Engineer: The target is a helix-turn-helix domain-containing protein from Hymenobacter: MPEIASEISKQRLRLGLTQQETADLSNVSVRLLRELEAGRANPGLRQLKKIADTLNLTLLLVPKTDEATGS

The starting binder is a nanobody: QVQLVESGGGLVQAGGSLRLSCAASGFTDNIKLMRWYRQAPGKEREWVAAIAVGRGSTYYADSVKGRFTISRDNAKNTVYLQMNSLKPEDTAVYYCNVYLRRSDGSFASYWGQGTQVTVSA

This is the structural model for those sequences.
Amino acid sequence: MPEIASEISKQRLRLGLTQQETADLSNVSVRLLRELEAGRANPGLRQLKKIADTLNLTLLLVPKTDEATGS
Amino acid sequence: QVQLVESGGGLVQAGGSLRLSCAASGFTDNIKLMRWYRQAPGKEREWVAAIAVGRGSTYYADSVKGRFTISRDNAKNTVYLQMNSLKPEDTAVYYCNVYLRRSDGSFASYWGQGTQVTVSA
Repeated sequence: MPEIASEISKQRLRLGLTQQETADLSNVSVRLLRELEAGRANPGLRQLKKIADTLNLTLLLVPKTDEATGS
Repeated sequence: QVQLVESGGGLVQAGGSLRLSCAASGFTDNIKLMRWYRQAPGKEREWVAAIAVGRGSTYYADSVKGRFTISRDNAKNTVYLQMNSLKPEDTAVYYCNVYLRRSDGSFASYWGQGTQVTVSA
């Protein structure tokens, strides 16, 4: 997903981490992380969670609103 | 708190060698990466090398591969940067950095004060 890829890349750069460092800390391959950030990977949820944890990111499922009544 | 003290910088002629050291003290139990960065005057700080505490894997910027070696003394929480075949473009302040996991599960980064490396032509 391009949105997830963009958020991962942005947060990693904000933290000053290389892709190699991030992959090592996350116990995933650097190839997977590179492909994820390029928008070409479809990682399993477990792998995505490991990457997110390394980057101080929380994965959330947010319900869609039923009505446009203000937040 | 983690405190980082770099040493080993100095003036050296091109082709020479230096060994930088960085000793980490304080709350060091959860250090995950120990890293070297450098900053030349008027330039942005540049990542140079890293060693992962758990796996021991080492990583290098392309500009230093084959010339620089990062290593760690596990017993002392000390990281070293052996710099061989030095070039004038290696002239910079070299900073030690650690990436660690806090007790709340979040990560944090701490920096040393830096050590000057000057390579004369």

Where do they meet?

Analyst: Every structure and binding outcome here is computed, not measured. Numbering is sequential along each chain, and residues are the nanobody's unless marked as the target's. The target's helices present acidic Glu21 and Asp24 alongside hydrophobic Leu25, and its loops add Gly16, Leu17 and Asn56. All three CDRs and some framework residues reach this site. Each variant is compared with its parent, the best design so far.

Engineer: Leu33 touches target Glu21 and Leu25, Arg35 bonds to target Gly16 and Glu21, and Tyr99 meets target Leu17, Leu25 and Thr54. Is L33E+R35Q+Y99N a stronger binder?

Analyst: No, it is predicted to be far weaker, with no reliable placement. Losing a salt bridge and hydrophobic surface while adding an acid near target Glu21 could all contribute.

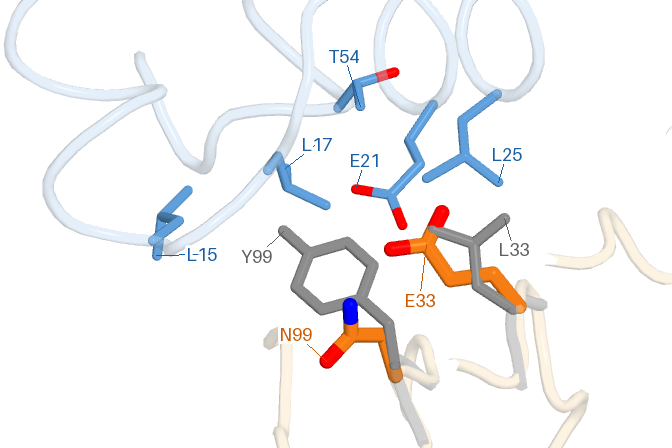
L33E and Y99N on the parent's pose near target Leu17, Glu21 and Leu25, with old side chains gray, new ones orange and target residues blue. In every panel, a dashed line is a polar contact in that particular model; the discussion ignores those that don't recur across predictions.

Engineer: Tyr59 in CDR2 lies against target Gln20 and hydrogen-bonds to target Asp24. Does the nanobody attach better after Y59H?

Analyst: Yes, predicted attachment improves, and Y59H carries forward. Histidine keeps those contacts. Arg55 gains a hydrogen bond to the target's Asp24 backbone, while Tyr37 and Tyr99 lose their bonds to the target backbone and Lys32 eases off target Leu25. This exchange does not clearly explain the gain.

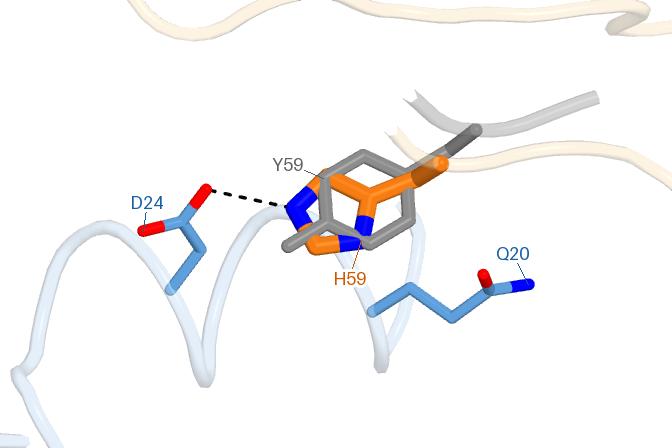
Y59H beside target Gln20 and Asp24.

Engineer: Tyr99 in CDR3 now rests on target Leu17. Would Y99L be a gain or a loss?

Analyst: A large predicted loss, leaving no dependable pose. Leucine is hydrophobic but probably cannot replace the broad, flat ring.

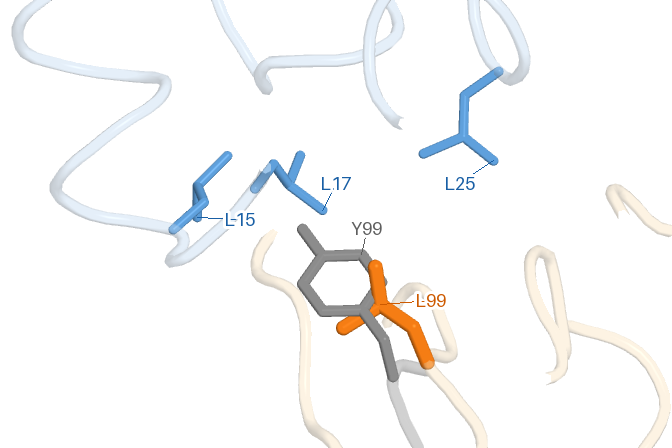
Y99L with target Leu15, Leu17 and Leu25.

Engineer: Arg35 pairs with target Glu21, His59 bonds to target Asp24, and Tyr99 covers target Leu17. Does R35N+H59Y+Y99V retain, exceed or fall short of the parent's binding?

Analyst: It falls far short in the prediction, and its placement is uncertain. Both a charge pair and the ring at 99 are removed, so the blame cannot be apportioned.

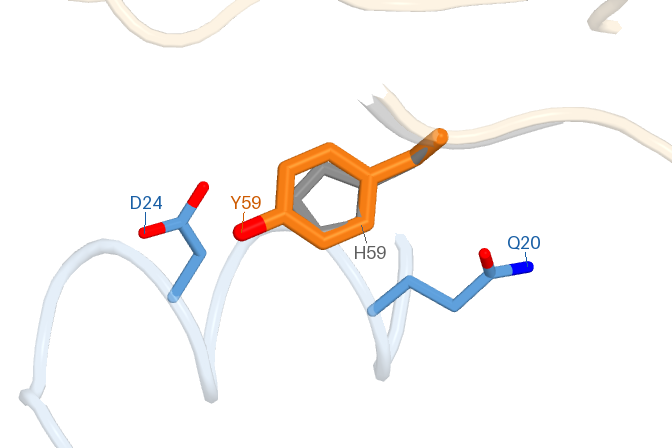
H59Y on the parent's pose, near target Gln20 and Asp24.

Engineer: Phe107 in CDR3 sits against target Leu15 and Asn56. Does F107T compromise recognition?

Analyst: Yes, predicted recognition suffers badly. Threonine only grazes target Leu15 and seems too short to span this patch.

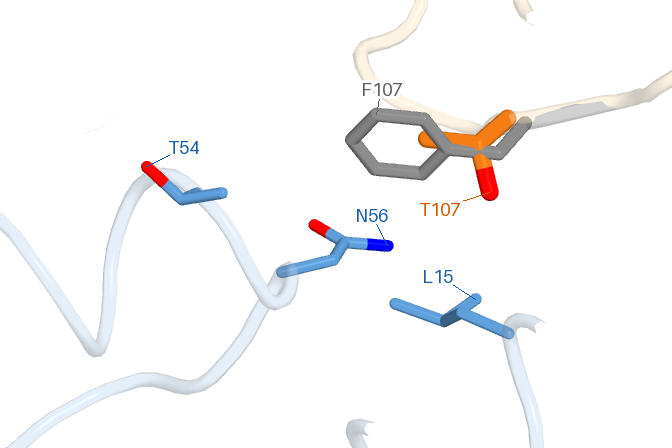
F107T with target Leu15, Thr54 and Asn56.

Engineer: Arg101 in CDR3 just brushes target Asp53 and Asn56. Is R101K a stronger binder?

Analyst: No, it is expected to bind about as well, so arginine stays. Lysine keeps the charge but finds no lasting contact, suggesting those light touches contribute little.

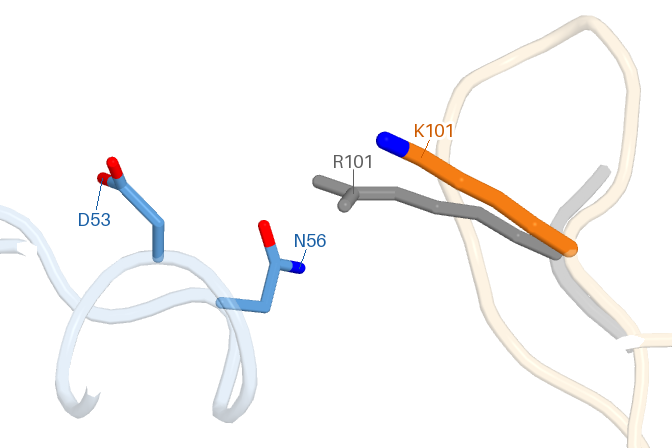
R101K near target Asp53 and Asn56.

Engineer: Returning to Tyr99 on target Leu17, does Y99M improve attachment?

Analyst: No, it is modelled to attach less well. Methionine still reaches target Leu17 and Arg101 picks up target Thr54, but Phe107 loses target Asn56. A long, flexible chain may only partly replace the ring.

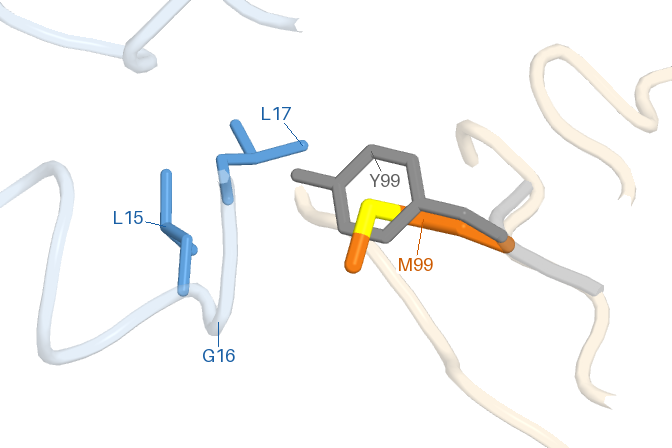
Y99M with target Leu15, Gly16 and Leu17.

Engineer: At that same contact with target Leu17, is Y99V alone a gain or a loss?

Analyst: A heavy computed loss, with no settled pose. Short, branched valine probably leaves the hydrophobic surface poorly covered.

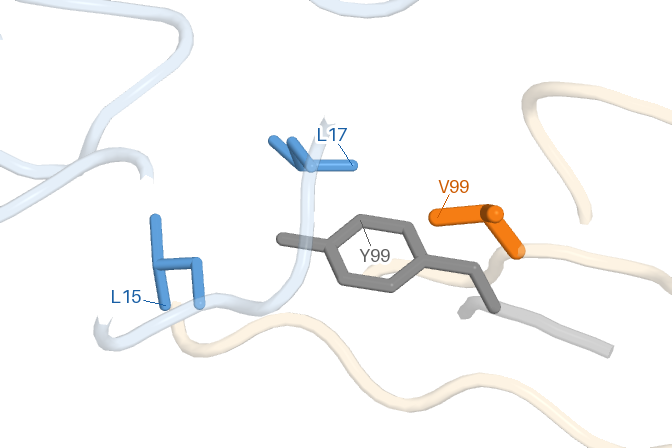
Y99V beside target Leu15 and Leu17.

Engineer: Ala52 in CDR2 scarcely reaches target Asp24. Does A52F match, exceed or trail the parent?

Analyst: Its predicted binding trails by a wide margin. The ring contacts target Glu21, Asp24 and Leu25, and CDR3 gains hydrogen bonds. However, Trp47 and Ala50 lose their packing against target Glu21, and Arg55 loses its salt bridge to target Asp24. The bulk seems to displace the acids' partners.

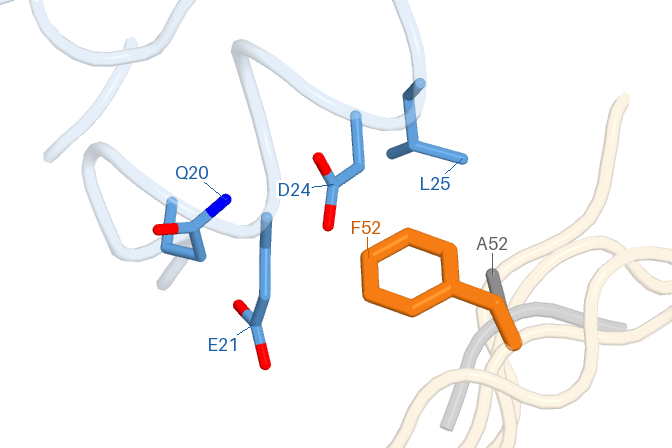
A52F among target Glu21, Asp24 and Leu25.

Engineer: With Ala52 near target Asp24, Tyr99 on target Leu17, and Phe107 on target Leu15 and Asn56, does A52S+Y99F+F107Y compromise recognition?

Analyst: No, predicted recognition improves, making this the parent. Ser52 hydrogen-bonds to target Asp24 as Ser57 lets go, and Phe99 stays on target Leu17. Tyr107 lies against target Leu15 and Thr54, bonding to the latter's backbone. Adding these bonds while keeping both rings may help, though no single substitution can be credited.

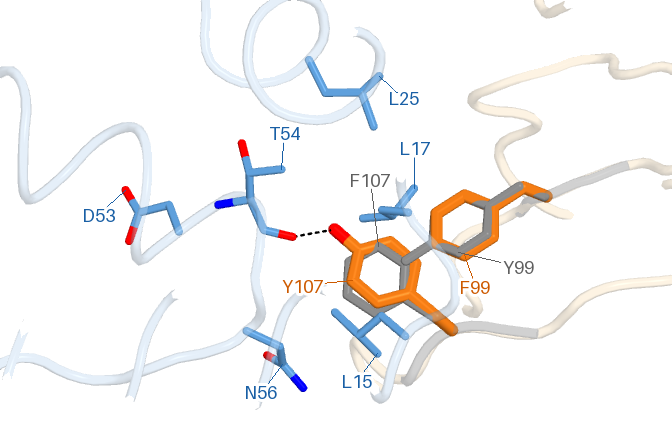
F107Y and Y99F with target Leu15, Leu17, Thr54 and Asn56.

Engineer: Ser57 in CDR2 now only skims target Asp24. Is S57D a stronger binder?

Analyst: No, it is predicted to be much weaker and has no convincing pose. Repulsion between neighboring carboxylates is the likely cause.

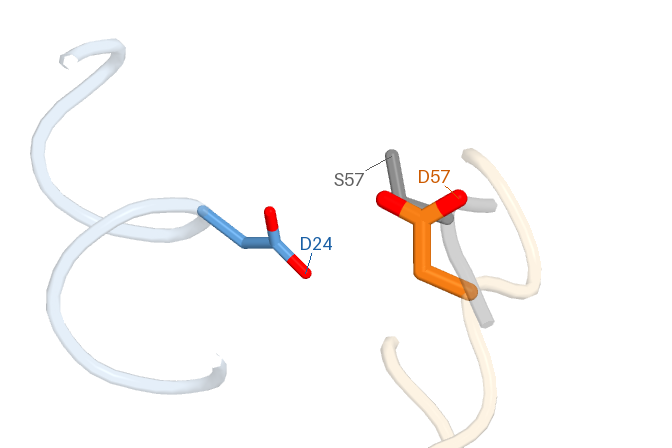
S57D near target Asp24.

Engineer: Lys32 in CDR1 makes marginal contact with target Leu25. Does the nanobody attach better after K32L?

Analyst: Yes, modelled attachment is better, and K32L joins the parent. Leucine's contact is also marginal, while Tyr107 gains packing against target Asn56. An uncharged chain may suit the hydrophobic neighbor, but the local contacts do not establish why.

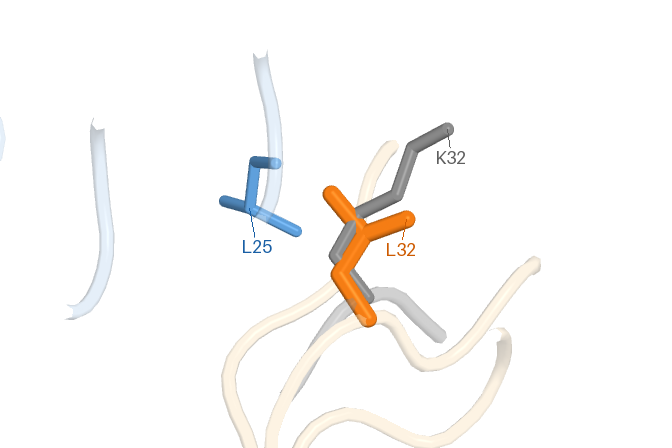
K32L beside target Leu25.

Engineer: Ala50 rests on target Glu21, Ser57 grazes target Asp24, and Gly105's backbone bonds to target Asn56. Would A50S+S57T+G105R be a gain or a loss?

Analyst: Neither, by prediction, so the parent stands. Ser50 adds a hydrogen bond to target Glu21, where His59 replaces Trp47's packing. Thr57 presses against target Asp24, and Arg105 keeps the backbone bond. The effects may be small or may cancel.

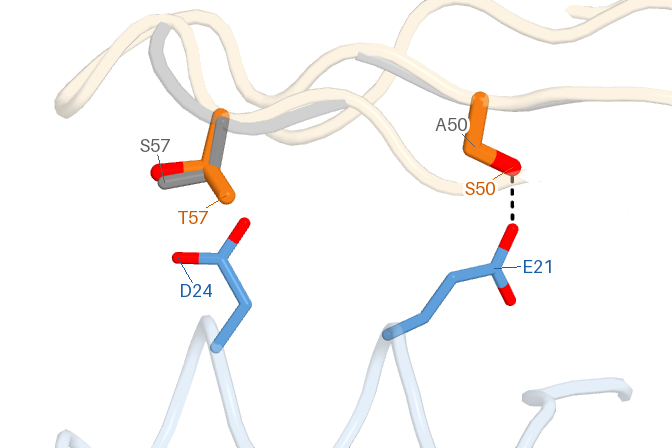
A50S and S57T with target Glu21 and Asp24.

Engineer: Leu32 brushes target Leu25, Ser52 bonds to target Asp24, and Phe99 covers target Leu17. Does L32F+S52D+F99L retain, exceed or fall short of the parent's binding?

Analyst: It is predicted to fall far short, without a trustworthy pose. An acid facing target Asp24 and the missing ring at 99 are both plausible causes.

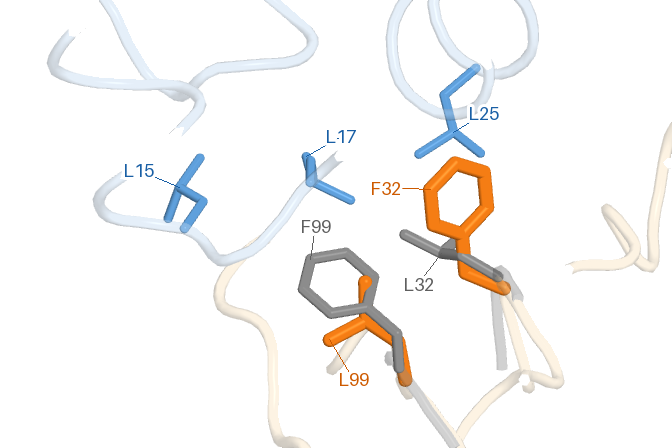
F99L and L32F on the parent's pose, near target Leu15, Leu17 and Leu25.

Engineer: Given Leu32 near target Leu25, His59 on target Gln20 and Asp24, and Phe99 on target Leu17, does L32E+H59Y+F99Y compromise recognition?

Analyst: Yes, computed recognition drops sharply. Those contacts persist, Tyr99 adds target Leu25 and a bond to the target's Thr54 backbone, and further contacts appear elsewhere. Yet Tyr60 loses its backbone bond to target Gln20, and Arg101 and Gly105 lose their bonds to target Asn56. Both tyrosines occur in earlier parents, so Glu32's charge near an acidic site is suspect, though not isolated.

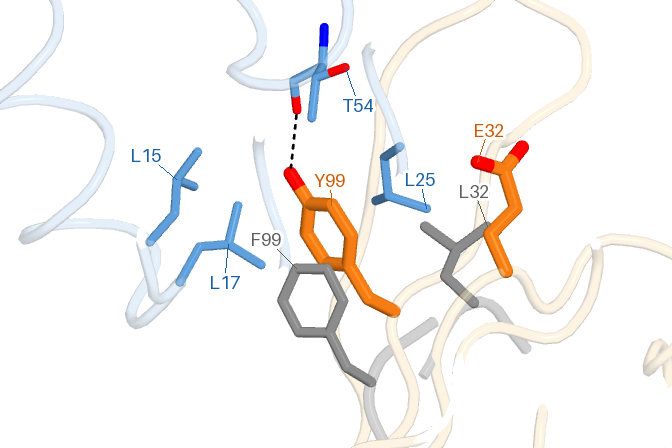
F99Y and L32E with target Leu17, Leu25 and Thr54.

Engineer: Phe99 lies on target Leu17. Is F99L alone a stronger binder?

Analyst: No, it is expected to be far weaker. Leucine still meets target Leu17 and Leu32 settles against target Leu25, but Tyr107 loses target Asn56. The ring at 99 may help position the rest of CDR3.

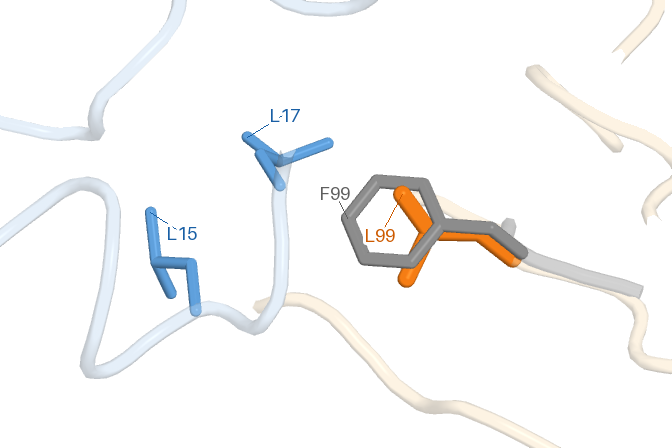
F99L beside target Leu15 and Leu17.

Engineer: His59 bonds to target Asp24, Phe99 touches target Leu17, and Asp104 in CDR3 has no consistent target partner. Does H59Y+F99L+D104S attach better?

Analyst: No, predicted attachment is much poorer, with no reliable placement. F99L could account for much of that, leaving the effect of D104S unknown.

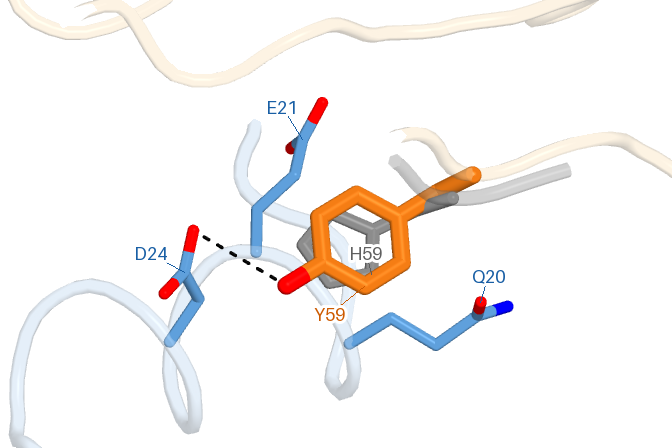
H59Y with target Gln20, Glu21 and Asp24.

Engineer: Which design is best overall?

Analyst: K32L+A52S+Y59H+Y99F+F107Y has a confidently modelled interface and is predicted to bind far better than the start. Its sequence is: QVQLVESGGGLVQAGGSLRLSCAASGFTDNILLMRWYRQAPGKEREWVAAISVGRGSTHYADSVKGRFTISRDNAKNTVYLQMNSLKPEDTAVYYCNVFLRRSDGSYASYWGQGTQVTVSA

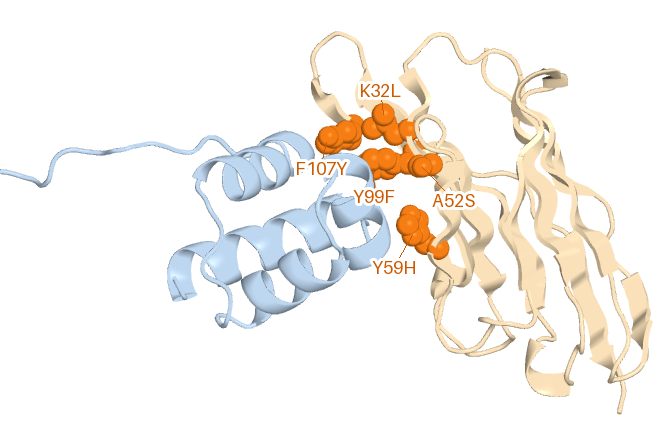
The final complex, with the target pale blue, the nanobody pale orange and substituted side chains as orange spheres.

Engineer: What does this target want from a binder?

Analyst: The predictions favor positive charges and hydrogen-bond donors around its acids: Arg35 and Trp47 at target Glu21, and Ser52, Arg55 and His59 at target Asp24. They favor hydrophobic cover for its leucines, with Leu33 on target Leu25, leucine over lysine at nearby position 32, and aromatic Phe99 and Tyr107 on target Leu17 and Leu15. Arg101 and the Gly105 backbone add bonds to target Asn56. They disfavor losing either ring, a bulky side chain at 52, and acids facing the acidic patch, most clearly at 57. Extra contacts alone do not ensure better predicted binding, especially when existing ones are lost in exchange.